Q: The target is a polyketide cyclase from Paracoccaceae.

Target sequence: MIEIEHRIRIECDLETVWRILADIPSWPGWTPTVSGASVLPGDGLKRFVLKQSMQRAATWTVTDWRQGNGFIWERVDGRLCYRAEHSLLCEEKNVISIARLWVTGAGVVTRLLMAPIFKTVVAVENRALKQRCETAGTLGGGVQERPSEDKNDV

Starting binder: RRLASLIRRAIRPFRKSFRFVKLILSAMDDDDDDDDDDDDDDDDGDDEDEEQFARKMRGQDRSTKLEVALLFLLQTLFQIYEEIVSFLAQ

The predicted pose of the binder on its target:
């Protein structure tokens, strides 16, 4: 079993981070590893078709939706079973975004090769979420800027 | 003959990866505003839209750009490994 976790601190309020994370069809616009995301209509569990870089498009089925705090979704691809979790924790003025991925059904050699790939995918996606959220907070039409900044040395 | 088929299948993911790595390296130059291009390329089953990808990459910091380039390299190596394993299982 492959087991991956990545944590990142996002300097943004929880509500904004959740709104950006939960809008899965918008991920292709800011996530480097996602080129397509669309909702599959239906009256059961939420399902999305996600196209990730250098992979075939795949259906992810949400198995746990934690409004405001995260979600878990799963994908089956032949013998491979993927389970991914996105969790948000509030930490004063910041949010800790925790991304987890579990993959079962892979042989030992395949696990050794897939693990660094998926570790990198998870890290890239989590960092992209941070950048998107922090850009959204900066553009809030504020009247003030930070007054004291370092000068700089350039 | 069978070896030639393996070689052709192994080169394909390398070529895909190289195109995207070139886009990442171009995005590391300067920041063109993330603007302009709407041109579409028509040639892709499971390829990303190169223009959308380039636009996203221009908005990323340098370490993310390098990480995505590394990811494409790793995925290429994994796909080549899968082709070799498939060939040997025949």

A: All structures and binding effects discussed here are computed, not measured.

Q: What happens on changing the binder's glutamine 52 to leucine, phenylalanine 53 to methionine and serine 63 to methionine?

A: In helix 2, Gln52 grazes target Pro28 and Gly29, and Phe53 grazes target Pro32. Ser63, in helix 3, has no steady partner. Predicted binding is weaker, with no reliable placement on the target. Those light contacts don't explain the loss.

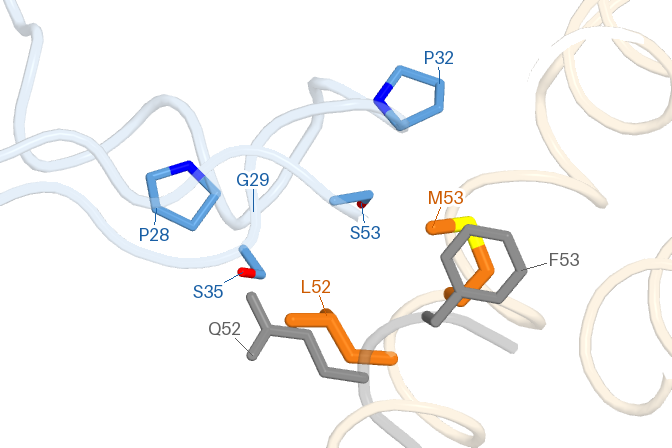
Glutamine 52 to leucine and phenylalanine 53 to methionine near target Pro28, Gly29 and Pro32, with old side chains gray, new ones orange and target residues blue. Only one of the repeated predictions is pictured each time, with dashes for its possible hydrogen bonds; the text follows the consensus of the predictions, so the two can differ.

Q: What about glutamate 67 to leucine, in helix 3?

A: Glu67 lies against target Thr120 and Val124 and forms a salt bridge with Arg127. The mutation is predicted to be beneficial, and the mutant becomes the parent sequence. Leucine still touches Thr120, while Arg127 now pairs with binder Asp61 and Thr64. Asp61 also gains a backbone hydrogen bond to target Gln131. Removing the glutamate may free Arg127 for better partners.

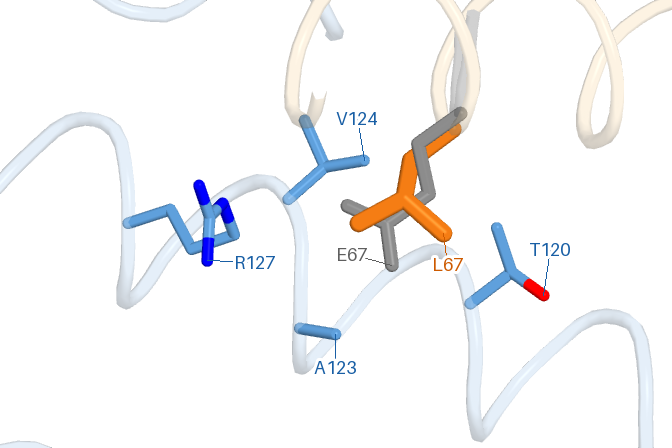
Glutamate 67 to leucine beside target Thr120, Val124 and Arg127.

Q: And lysine 16 to glutamine, serine 17 to alanine and aspartate 61 to proline?

A: In helix 1, Lys16 has no steady contact and Ser17 touches target Met54. Asp61, in a loop, bonds to target Arg127 and Gln131. The result is a predicted loss. Alanine keeps the Met54 contact, but proline only brushes Gln131, and Arg127 trades binder Thr64 for Ser63. The missing salt bridge is a plausible cause, though not isolated.

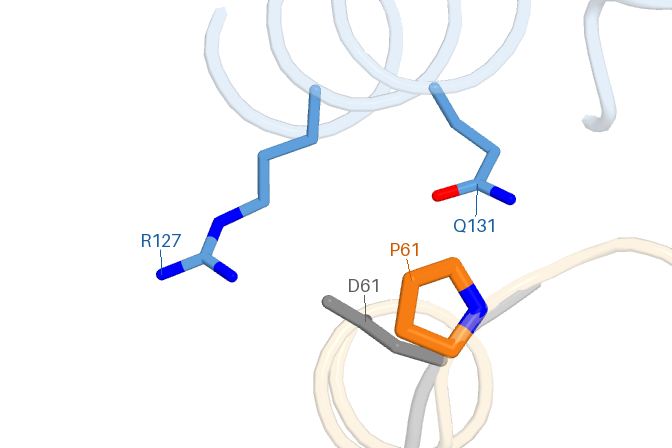
Aspartate 61 to proline near target Arg127 and Gln131.

Q: How does glutamine 60 to tyrosine fare?

A: This loop residue rests on target Pro32. The change is predicted to be neutral, so the parent sequence stays. Tyrosine adds a hydrogen bond to the target's Trp30 backbone and reaches Ala128 and Gln131, but binder Leu74 loses target Pro116, perhaps offsetting the additions.

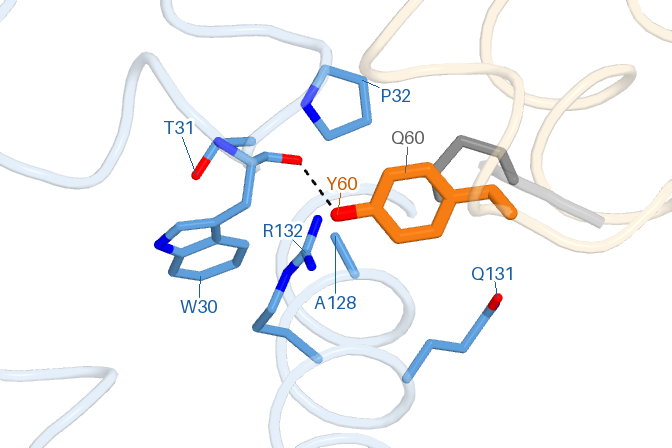
Glutamine 60 to tyrosine among target Trp30, Pro32, Ala128 and Gln131.

Q: What does aspartate 61 to valine do?

A: Asp61 links to target Arg127 and Gln131. This mutant is expected to be a much weaker binder, and has no dependable pose. Valine offers neither charge nor side-chain hydrogen bonding, which this polar patch probably needs.

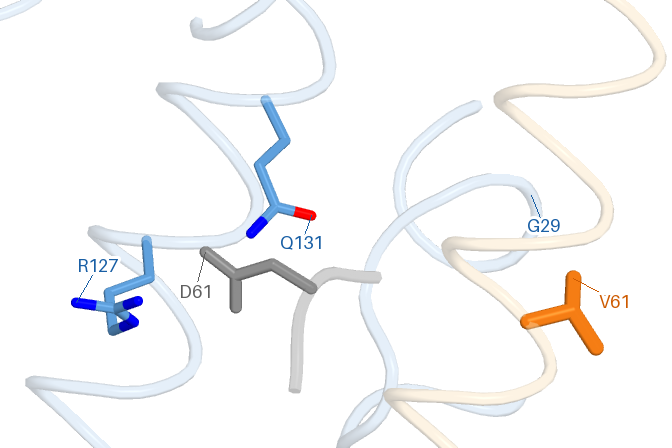
Aspartate 61 to valine, overlaid on the parent's pose near target Arg127 and Gln131.

Q: How about aspartate 33 to asparagine, phenylalanine 72 to valine and glutamine 75 to methionine?

A: Asp33, in a loop, has no steady partner. In helix 3, Phe72 covers target Ser53 and Met54, while Gln75 hydrogen-bonds to the Ser53 backbone and touches Met54 and Ile117. A large loss is predicted, with the pose left uncertain. Giving up the aromatic ring, the polar amide or both could be responsible.

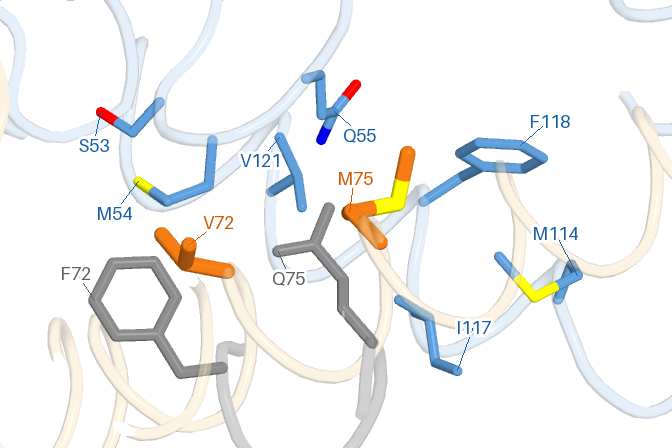
Glutamine 75 to methionine and phenylalanine 72 to valine near target Ser53, Met54 and Ile117.

Q: And glutamine 60 to valine with glutamine 75 to leucine?

A: Gln60 touches target Pro32, and Gln75 meets target Ser53, Met54 and Ile117. Predicted binding is weaker. Valine only skims Pro32 and Gln131, leucine keeps Met54 and Ile117 but cannot hydrogen-bond to Ser53, and binder Asp61 loses its backbone bond to Gln131. Either mutation may contribute.

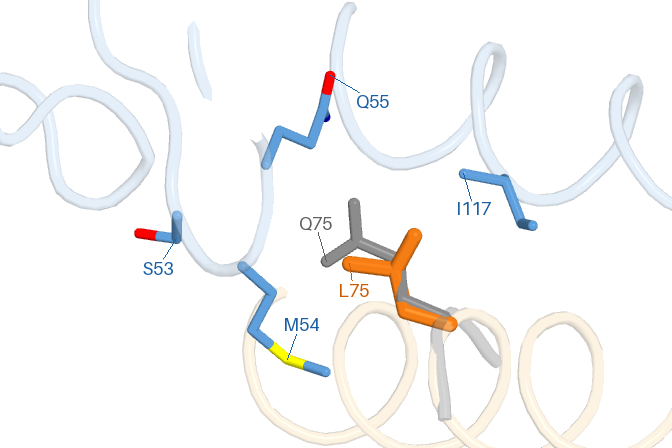
Glutamine 75 to leucine beside target Ser53, Met54 and Ile117.

Q: What comes of valine 68 to leucine?

A: Val68, in helix 3, nestles against target Pro32 and Val124. The mutation is predicted to be deleterious. Leucine touches the same residues, so the contacts give no explanation, though the space may suit a smaller side chain.

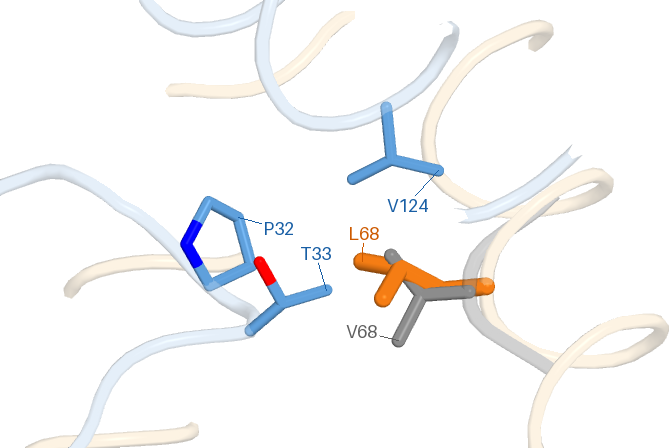
Valine 68 to leucine near target Pro32 and Val124.

Q: What if aspartate 61 to glutamine accompanies glutamine 75 to leucine?

A: Asp61 bonds to target Arg127 and Gln131, and Gln75 to the target's Ser53 backbone. The pair is predicted to be severely damaging, and no trustworthy pose emerges. The earlier Leu75 mutant retains a pose, which suggests that losing Asp61's charge adds to the harm.

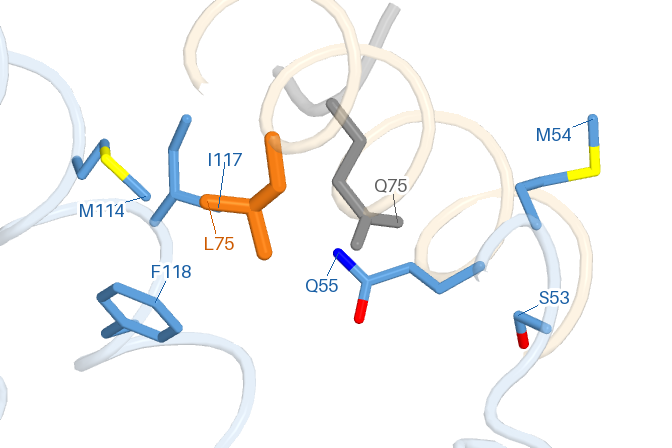
Glutamine 75 to leucine near target Ser53, Met54 and Ile117.

Q: How do phenylalanine 20 to tyrosine and methionine 57 to isoleucine fare?

A: Phe20, in helix 1, has no steady target contact, and Met57, in helix 2, leans on target Pro32. Together they give a predicted gain, and both enter the parent sequence. Tyr20 still has no partner and Ile57 keeps Pro32, while binder Phe53 and Lys56 settle against target Pro32 and Pro28, respectively. Helix 2 may sit better, though neither mutation can be credited alone.

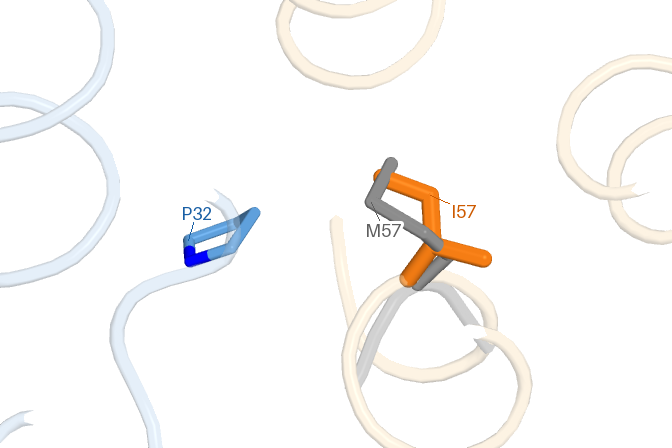
Methionine 57 to isoleucine beside target Pro32.

Q: And leucine 77 to isoleucine?

A: Leu77, in helix 3, makes no lasting target contact. The swap is predicted to be tolerated, without a gain, and is not kept. Isoleucine is similarly hydrophobic and also stays clear of the target.

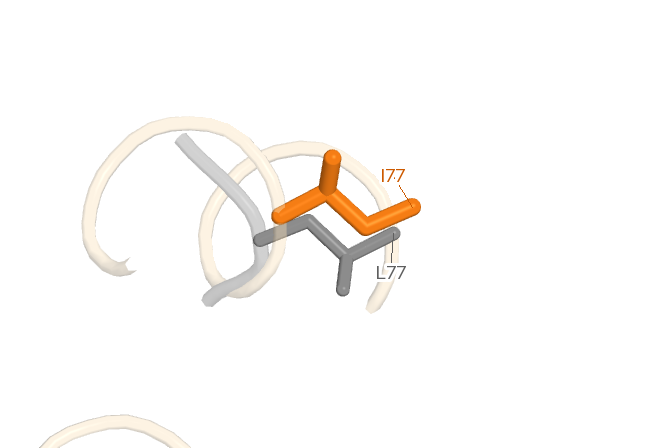
Leucine 77 to isoleucine, with no target residue close enough to draw.

Q: What about aspartate 61 to proline with phenylalanine 72 to proline?

A: Asp61 engages target Arg127 and Gln131, and Phe72 covers target Ser53 and Met54. Predicted binding is far weaker, with no credible pose. Besides removing a charge and a ring, the pair puts proline inside helix 3, probably distorting it.

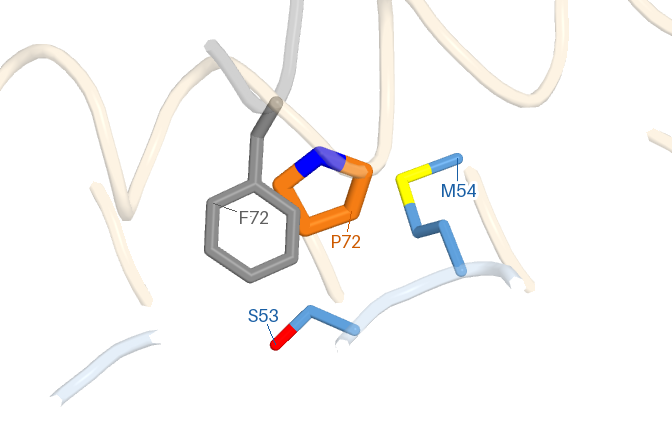
Phenylalanine 72 to proline, overlaid on the parent's pose near target Ser53 and Met54.

Q: What does proline 13 to isoleucine do?

A: Pro13, in helix 1, just brushes target Met54. The mutant is expected to be a stronger binder and becomes the parent sequence. Isoleucine's contact is equally faint, so the benefit may come from a more regular helix without proline.

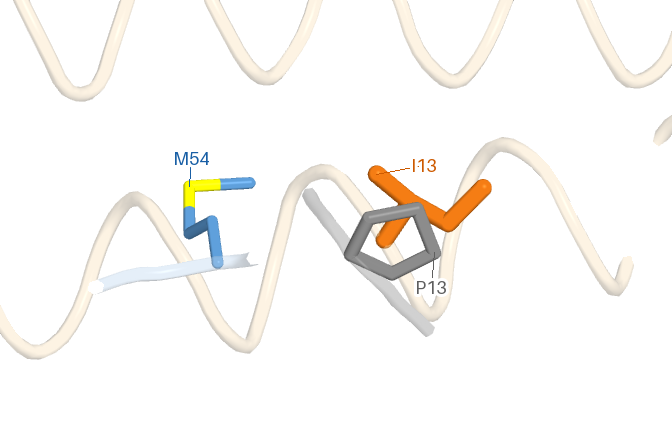
Proline 13 to isoleucine near target Met54.

Q: And aspartate 61 to proline with serine 63 to glutamate?

A: Asp61 bonds to target Arg127 and Gln131, while Ser63 grazes Arg127. Predicted binding is about the same, and the parent sequence stands. Proline rests on Gln131, binder Thr64 loses its bond to Arg127, and Glu63 takes over the salt bridge. That replacement charge may explain why this mutant holds up where the others lacking Asp61 do not.

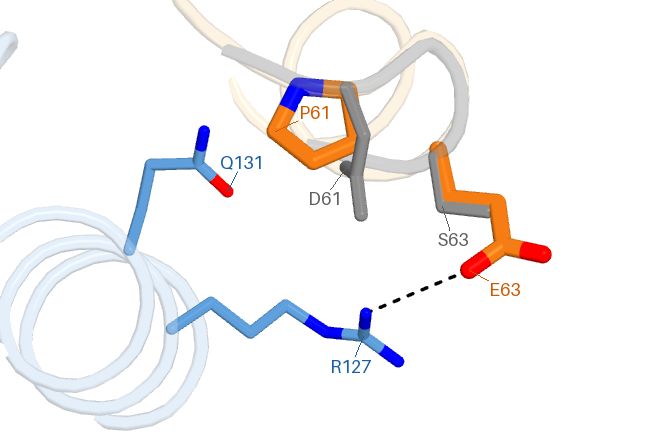
Aspartate 61 to proline and serine 63 to glutamate beside target Arg127 and Gln131.

Q: What happens with glycine 59 to proline?

A: Gly59, in helix 2, hydrogen-bonds through its backbone to target Gln131. There is a large predicted loss. The binder adopts a different pose, in which Pro59 has no steady contact. Proline's ring restricts the backbone and removes its amide hydrogen, probably disrupting the local geometry.

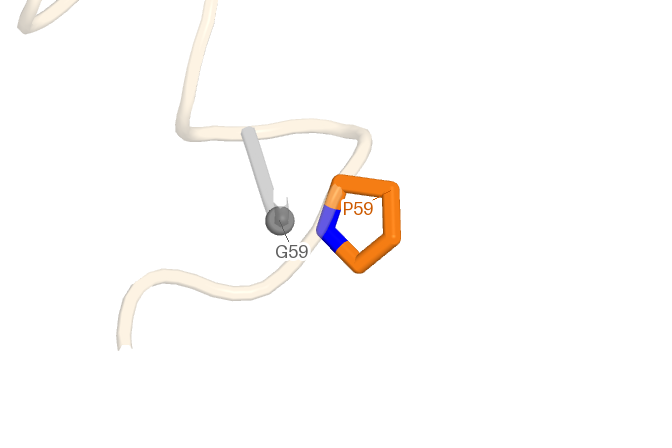
Glycine 59 to proline, with the old binder laid onto the new pose and no target residue close enough to draw.

Q: How about glycine 59 to serine, leucine 71 to tyrosine and leucine 74 to methionine?

A: Gly59's backbone bonds to target Gln131. In helix 3, Leu71 touches target Ile117, Thr120 and Val121, and Leu74 touches target Pro116 and Ile117. The combination is predicted to be advantageous, and all are kept. Serine preserves the backbone bond, and methionine picks up Thr120. Tyrosine leaves Thr120, keeps Ile117 and Val121, reaches Thr33 and Ser53, and hydrogen-bonds to Gln55 and the Ser53 backbone. Its ring and hydroxyl seem suited to this boundary between hydrophobic and polar surfaces, although its contribution is not isolated.

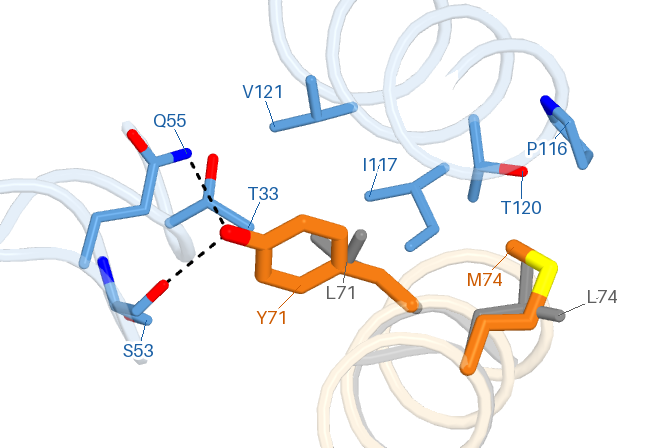
Leucine 71 to tyrosine and leucine 74 to methionine among target Thr33, Ser53, Gln55, Pro116, Ile117, Thr120 and Val121.

Q: Which design is best overall?

A: That last mutant, carrying Ile13, Tyr20, Ile57, Ser59, Leu67, Tyr71 and Met74. It is expected to be a much stronger binder than the starting design, and its interface is modelled with confidence.

Final binder: RRLASLIRRAIRIFRKSFRYVKLILSAMDDDDDDDDDDDDDDDDGDDEDEEQFARKIRSQDRSTKLLVALYFLMQTLFQIYEEIVSFLAQ

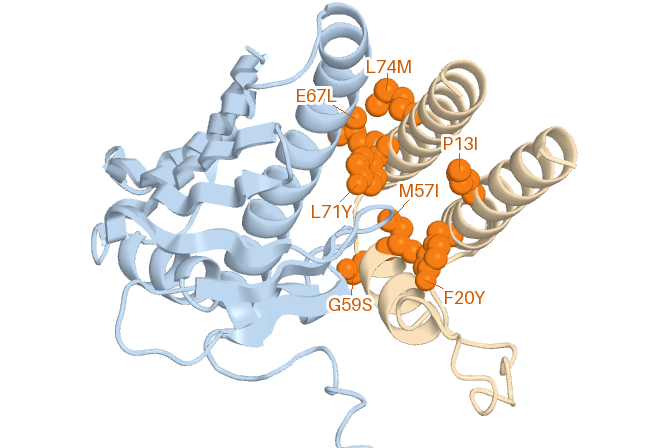
The whole final complex, with the target pale blue, the binder pale orange and side chains that differ from the start as orange spheres.

Q: What does this target want from a binder?

A: The predictions favor a largely hydrophobic helix 3 along the target surface from Val109 to Val124: leucine at binder position 67, compact valine at 68, tyrosine at 71 and methionine at 74. Binder Phe78 and Tyr81 extend that face, but are never varied. Around target Ser53 and Met54, the favored designs keep aromatic Phe72 and polar Gln75, with Gln79 bonding to the Met54 backbone.

Target Arg127 appears to want an acidic partner at binder position 61, or at 63 alongside Pro61, rather than at 67. Binder Phe53, Ile57 and Gln60 cover target Pro32, while Lys56, also never varied, hydrogen-bonds to the neighboring target backbone.

The predictions argue against proline at binder positions 13, 59 and probably 72, leucine at 68, and removing Asp61 without a replacement charge. Hydrophobic replacements for Gln75 also look unfavorable, though they only appear alongside other mutations.